Researcher: How does a small protein grip a surface that mixes exposed aromatic rings with charges of both signs? That is the problem on this N-acetylmuramoyl-L-alanine amidase from a candidate division TA06 bacterium.

The target sequence is: MKTKWIKSPNCDERECECISMIVIHYTALSLSETIKRFKDKNSEASAHYIIDRDGSITQMVKDEKKAWHAGESEFEGKSHVNGFSIGIELVNWGPLRKKGGRFYTWKNDWSEPYDGETPVISKDGCWQPFSEEQYESLVQLMKTLLRRYPSITRERIKGHCDLCVPRGRKIDPGDAFDWGKVLGAVFT

The starting minibinder is: MRRRRRRRAFSLHLDPEQLRFARRRWRRLDPDSQAALARRFARSSGASTEEEVLAVFFDELIFF

A model of the two together, with the target as the first chain:
Amino acid sequence: MKTKWIKSPNCDERECECISMIVIHYTALSLSETIKRFKDKNSEASAHYIIDRDGSITQMVKDEKKAWHAGESEFEGKSHVNGFSIGIELVNWGPLRKKGGRFYTWKNDWSEPYDGETPVISKDGCWQPFSEEQYESLVQLMKTLLRRYPSITRERIKGHCDLCVPRGRKIDPGDAFDWGKVLGAVFT
Amino acid sequence: MRRRRRRRAFSLHLDPEQLRFARRRWRRLDPDSQAALARRFARSSGASTEEEVLAVFFDELIFF
């Protein structure tokens, strides 16, 4: 597995906590916009890994350091998920607006035309699908992380929406993310 | 401070479609969660009106 390294300043020490979770996000930004944001100290945000539409992986925070991706968060009664997790950002628009038979991204006040893949429709909205290359790279990365950090179990691989406080504050990775595909490939 | 979006609620005005999206999600929160987030947004960005709170919430939902 090949990764590019671009350091983010938005990291600190993990205060003696073992790495025991993976948290999946979408970016709502391009790869270059995401990198720019995570390099900006004023954003106070980062993730360990970014996976672009072509499956390329950029690492921005070393695994042993705390990235700033989960915000106010809790899992099984333990707060501050950043302290014990790896954050992975998938380049993806997230939700799309459907209007008049067309789809739009959030940009330009939800007026930027969406010309990508056929959206996934759920009861909660319309969503950009993740690419096959992204799923392939994510599965490879997760297998590497599970070998490295055996405390990461199937139940500790979650979306940001599953651990944010309060629940409902975040929606990523959204209804287009195929959990069955990913977890099936990693744990079979 | 962990994972924060640098946007000013007062400089971002949501259009009707953005407001509907944000409001739909907001209404799914229980009242205690709504109150807690509204207080947080007031402190962090000065949001005080319903539309300002929904604008900050929109950012919270979608970005990072």

Modeller: All structures and effects here are predictions, and none rests on measurement. Each round is compared with the reference, the best design so far. Replacements are in the binder, and the residues they touch are the target's.

Researcher: First come E to Y at position 60 and I to S at position 62. In helix 3, E60 pairs with R169 and makes a backbone hydrogen bond to K170, while I62 rests on P95, W106 and W110.

Modeller: Predicted binding is much weaker, with no reliable pose. Losing either the charge pair or the hydrophobic contact could explain it.

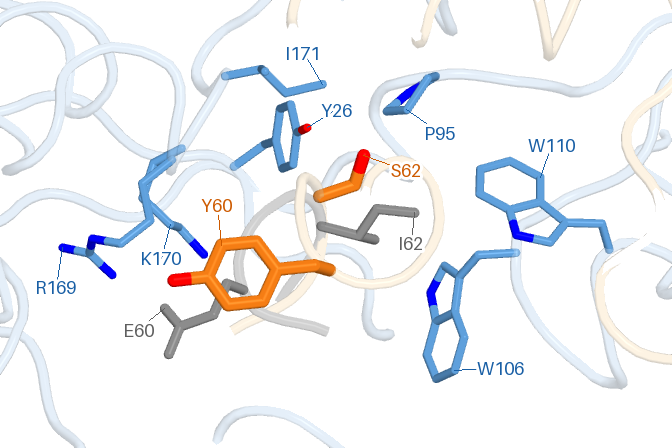
Binder I62S and E60Y near W106, W110 and R169, with old side chains gray, new ones orange and target residues blue. Dashes in these pictures mark polar contacts in a single prediction; a bond that most other predictions lack is treated as absent in the text.

Researcher: What about R to K at position 2 and F to I at position 57? Loop residue R2 lies against W68, and F57 in helix 3 grazes G168 and R169.

Modeller: The modelled interaction gets far weaker, and placement is uncertain. These modest contacts don't explain so large a loss.

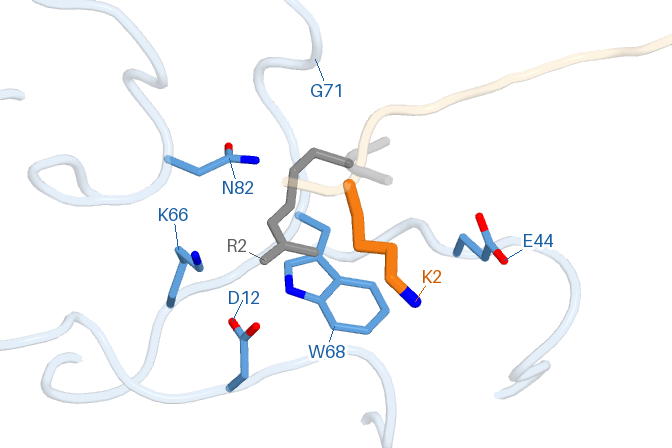
Binder R2K near target E44, W68 and N82.

Researcher: Take Q to R at position 18 and L to K at position 29. Q18 in helix 1 touches W110, and L29 in the following loop touches G168.

Modeller: They are predicted to impair binding severely, leaving no dependable pose. Extra positive charge may suit this partly basic site poorly.

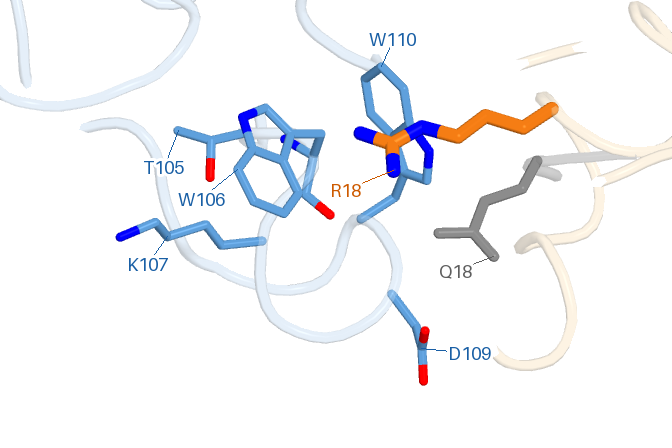
Binder Q18R near target W106, D109 and W110, with the variant overlaid on the earlier pose.

Researcher: And L to A at position 29, with R to Q at position 40? Besides L29's contact with G168, this involves helix 2, where R40 pairs with E72 but sits near the like-charged R169.

Modeller: This is expected to be a much weaker binder. No convincing pose emerges, so lost packing and a lost salt bridge both remain candidates.

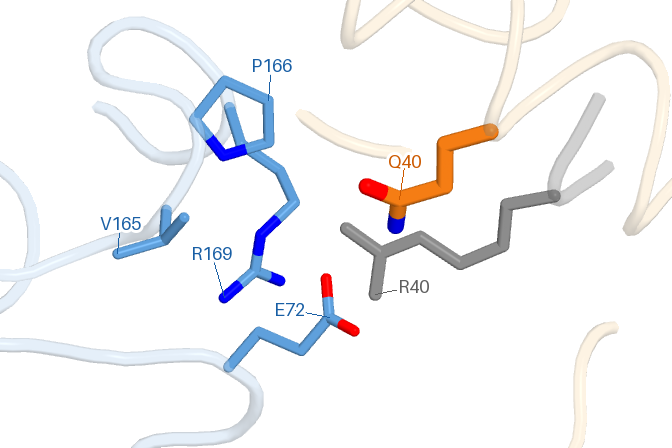
Binder R40Q near target E72 and R169.

Researcher: Next are Q to I at position 18 and R to A at position 25, helix 1 residues touching W110 and I171 respectively.

Modeller: Predicted binding is weaker. I18 still meets W110, but A25 has no lasting contact, so the shortened side chain may contribute.

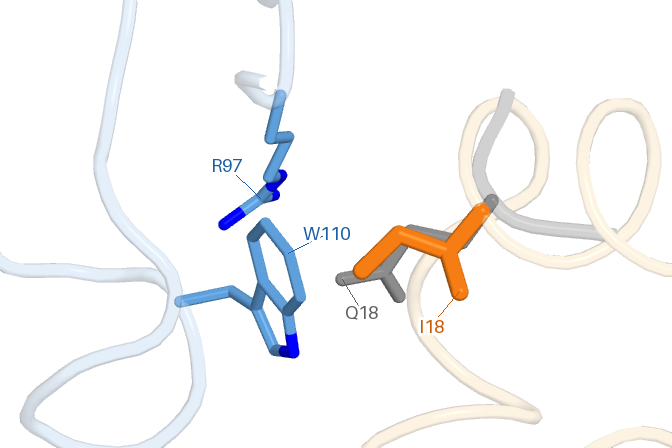
Binder Q18I near target R97 and W110, with the old binder overlaid on the new pose.

Researcher: How about R to E at position 28 and F to L at position 57? R28 in helix 1 forms a salt bridge with D124, and F57 skims G168 and R169.

Modeller: The modelled interaction gets much weaker, without a trustworthy pose. Glutamate could repel D124. However, both replacements of F57 accompany large losses, so its ring may support the fold.

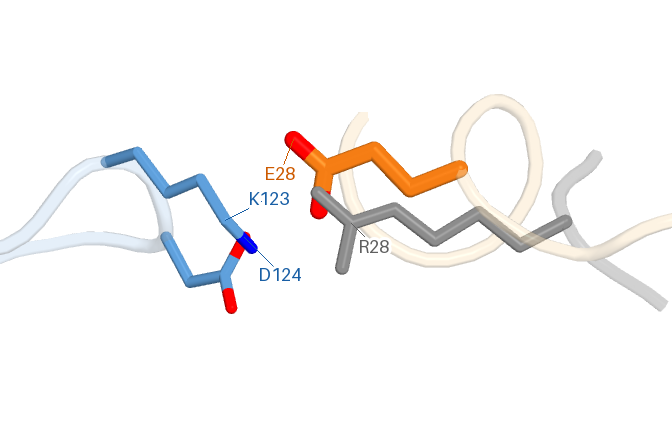
Binder R28E near target K123 and D124.

Researcher: Consider H to R at position 13, a loop site without steady contact, and R to Y at position 28, the partner of D124.

Modeller: The pair is predicted to impair binding. R13 finds no partner, Y28 only brushes D124, and binder R25 leaves I171. The missing salt bridge is a possible cause.

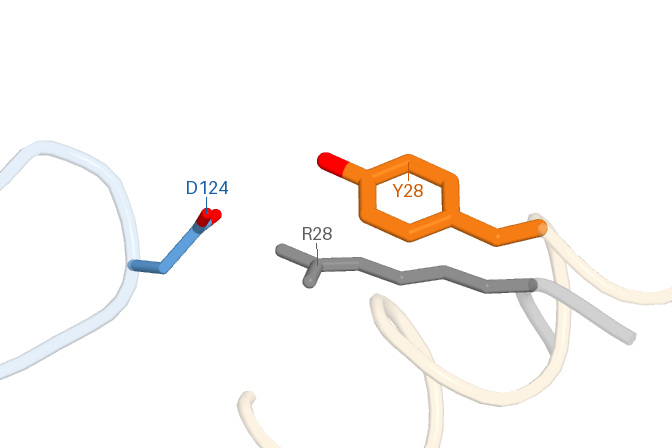
Binder R28Y beside target D124.

Researcher: What of E to A at position 17 and L to Y at position 29? E17 in helix 1 lies against R97, and L29 against G168.

Modeller: Predicted binding is far weaker, and the pose is unresolved. Charged, small and aromatic substitutes for L29 all accompany large losses, suggesting that leucine fits closely, though none is tested alone.

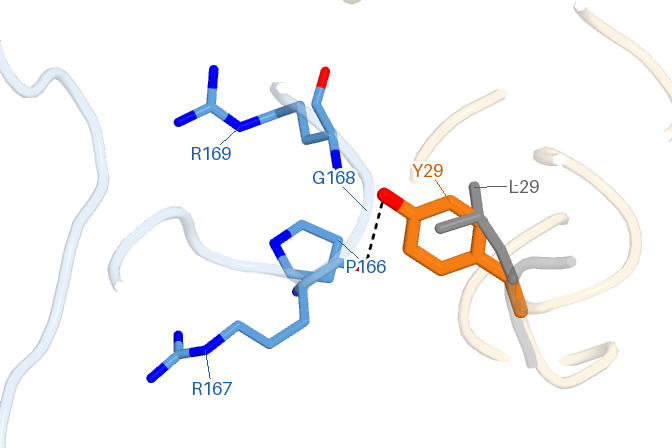
Binder L29Y near target P166, G168 and R169.

Researcher: Then come R to I at position 40 and F to K at position 63. R40 pairs with E72. F63, in the tail, contacts A28 and W106 and makes a backbone hydrogen bond to K170.

Modeller: The result is expected to be a weaker binder. I40 loses contact, and K63 only grazes T27, A28 and K170. Lysine probably replaces aromatic packing poorly, and the E72 pairing also goes.

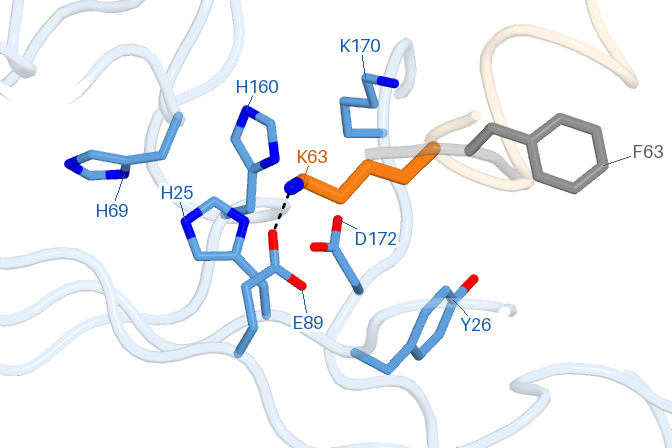
Binder F63K near target Y26, E89 and K170.

Researcher: And R to S at position 4, with F to Y at position 21? Loop residue R4 brushes E44, and F21 in helix 1 rests on P95.

Modeller: The modelled interaction gets much stronger, and this becomes the reference. S4 has no steady contact, while Y21 meets W106. Binder R5 leaves the like-charged R37 for N42, and binder I62 gains a backbone hydrogen bond to Y26. Aromatic packing and reduced repulsion may both help.

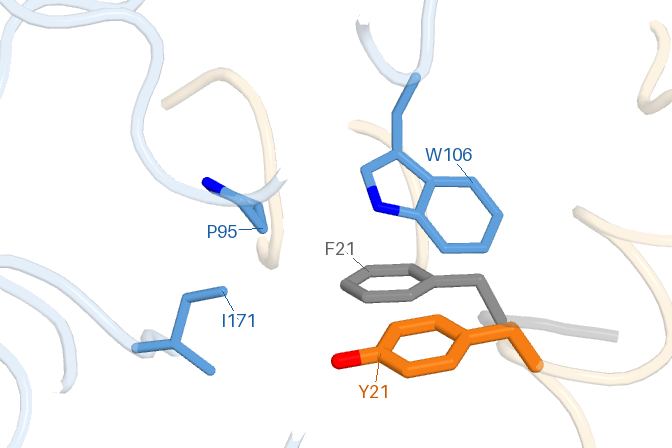
Binder F21Y near target P95, W106 and I171.

Researcher: From there, what about R to N at position 28 and F to A at position 64? R28 pairs with D124, and terminal F64 lies against R37, its backbone bonded to K170.

Modeller: Predicted binding is weaker. The pose shifts, N28 loses contact, and A64 keeps only the backbone bond. Both side chains may be too short.

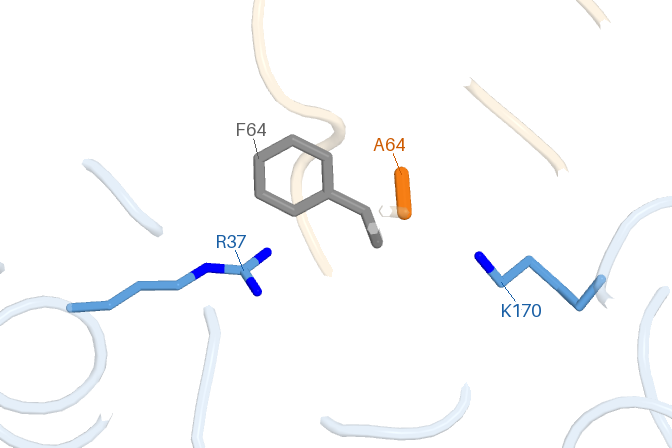
Binder F64A near target R37 and K170.

Researcher: Next are Q to E at position 18 and F to Y at position 63. Q18 now hydrogen-bonds to N108 and the W106 backbone, while F63 touches W106 and K107.

Modeller: They are predicted to impair binding greatly. E18 bonds to W110 instead, and Y63 meets target L29 and bonds through its backbone to K170. Glutamate lacks glutamine's side-chain hydrogen-bond donor, which may matter.

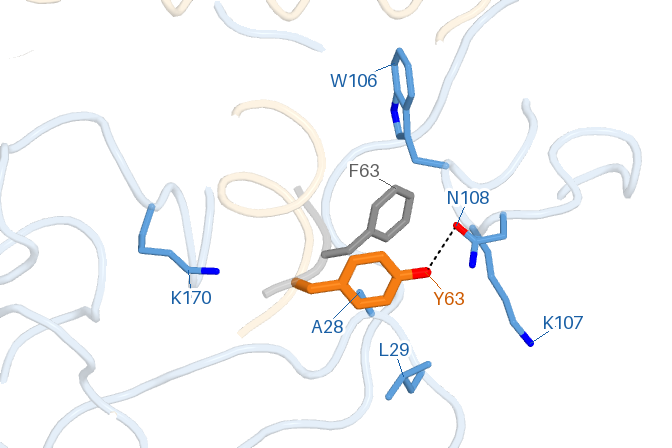
Binder F63Y near target L29, W106 and K170.

Researcher: Suppose F to Y at position 63 comes with R to G at position 5. F63 has those same contacts, and loop residue R5 touches N42 and S43.

Modeller: Predicted binding is essentially unchanged, so the reference stays. G5 loses contact, while Y63 meets A28 and bonds to K170. Tyrosine seems tolerable, pointing toward E18 as the previous round's problem.

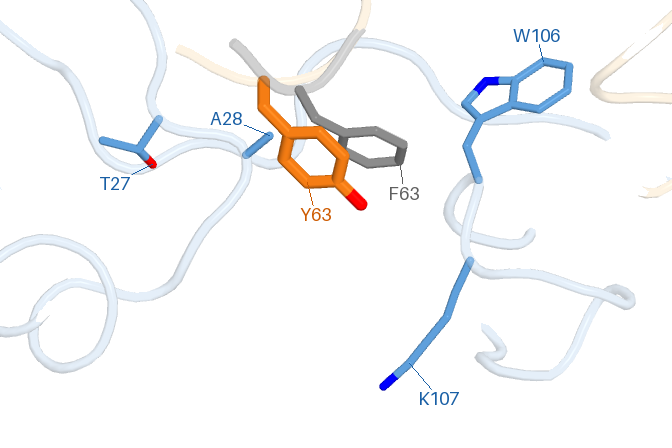
Binder F63Y near target A28, W106 and K107.

Researcher: What about E to N at position 17 and S to G at position 33? E17 now touches W110, and S33 in helix 2 touches P166.

Modeller: The modelled interaction gets stronger, giving a new reference. The pose shifts: N17 hydrogen-bonds to D109's side chain and backbone while touching W110, binder Y21 reaches W110, and G33 only skims P166. A neutral amide plausibly suits D109 better than an acid, though glycine may contribute.

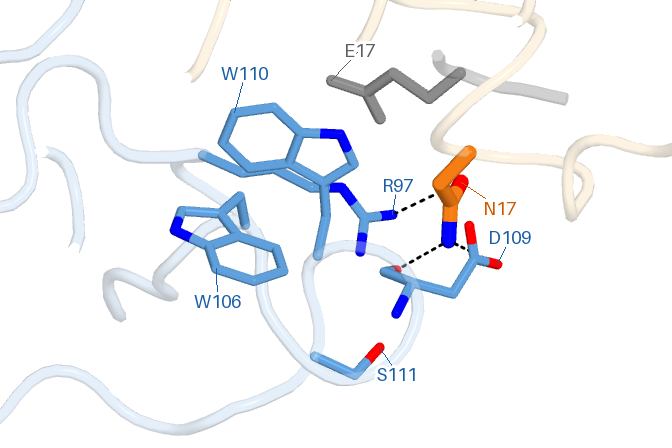
Binder E17N near target R97, D109 and W110.

Researcher: Now take R to M at position 25 and F to Y at position 58. R25 currently pairs with D124, and F58 in helix 3 rests on W110.

Modeller: This is expected to be a weaker binder. M25 touches I171, Y58 merely brushes W106, and binder F64 loses its backbone bond to T27. The added hydroxyl may disturb packing against W110.

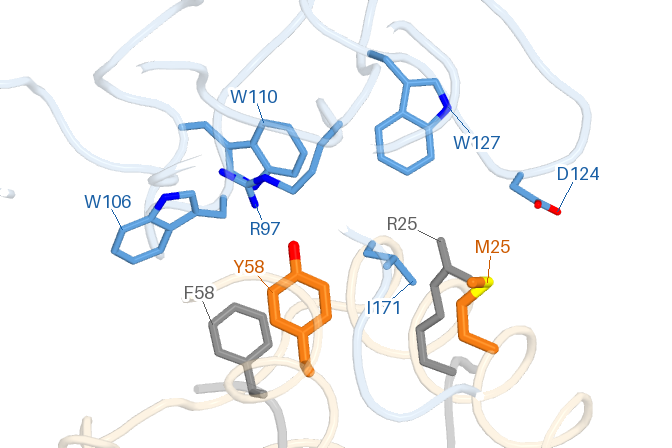
Binder F58Y and R25M near target W110, D124 and I171.

Researcher: And R to G at position 5, with R to H at position 25? R5 now just grazes E44, and R25 pairs with D124.

Modeller: Predicted binding stays about the same, and the reference stands. G5 skims S43, E44 and A45, and H25 brushes I171. Binder R28 also loses D124, so those salt bridges appear dispensable here, which cautions against blaming earlier losses on them alone.

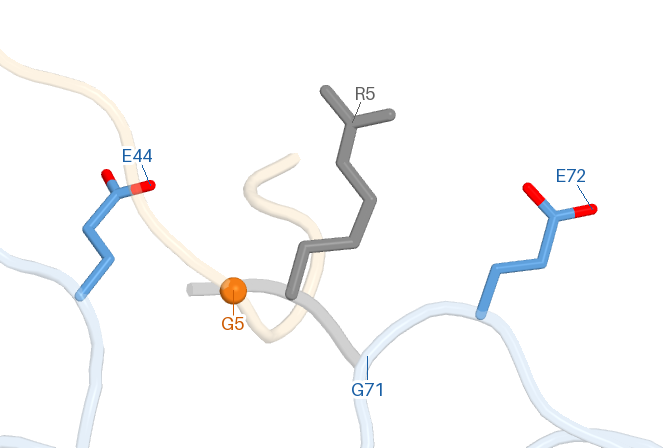
Binder R5G near target E44, G71 and E72.

Researcher: Which design is best overall?

Modeller: The one carrying S4, N17, Y21 and G33. Its predicted binding is much stronger than the start's, with a confidently modelled interface.

Its sequence is: MRRSRRRRAFSLHLDPNQLRYARRRWRRLDPDGQAALARRFARSSGASTEEEVLAVFFDELIFF

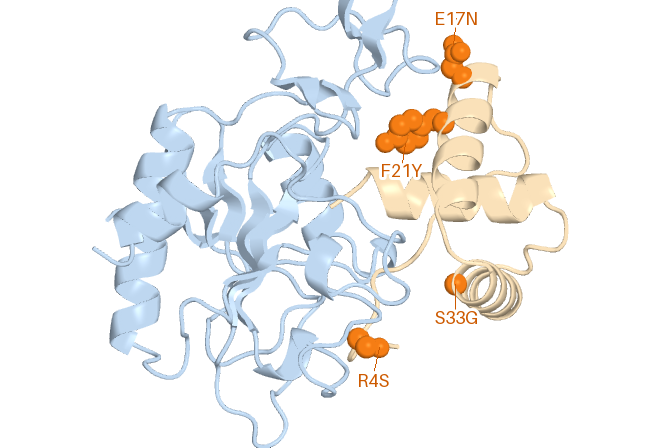
The final complex, with the target pale blue, the binder pale orange and changed side chains as orange spheres.

Researcher: So what does this target want?

Modeller: The predictions favor hydrophobic binder residues Y21, F58 and I62 around target W110, and neutral amides at positions 17 and 18 beside D109. They favor an aromatic tail, with F63 on A28 and W106, and F64 on R37 and F38. Binder L29 against G168, F57, and E60 paired with R169 look worth keeping, as do R40 near E72 and, less certainly, the arginines facing D124. They disfavor charge at position 18, lysine at 63, and shrinking 62 or 64, although every replacement comes paired, so individual preferences remain inferences.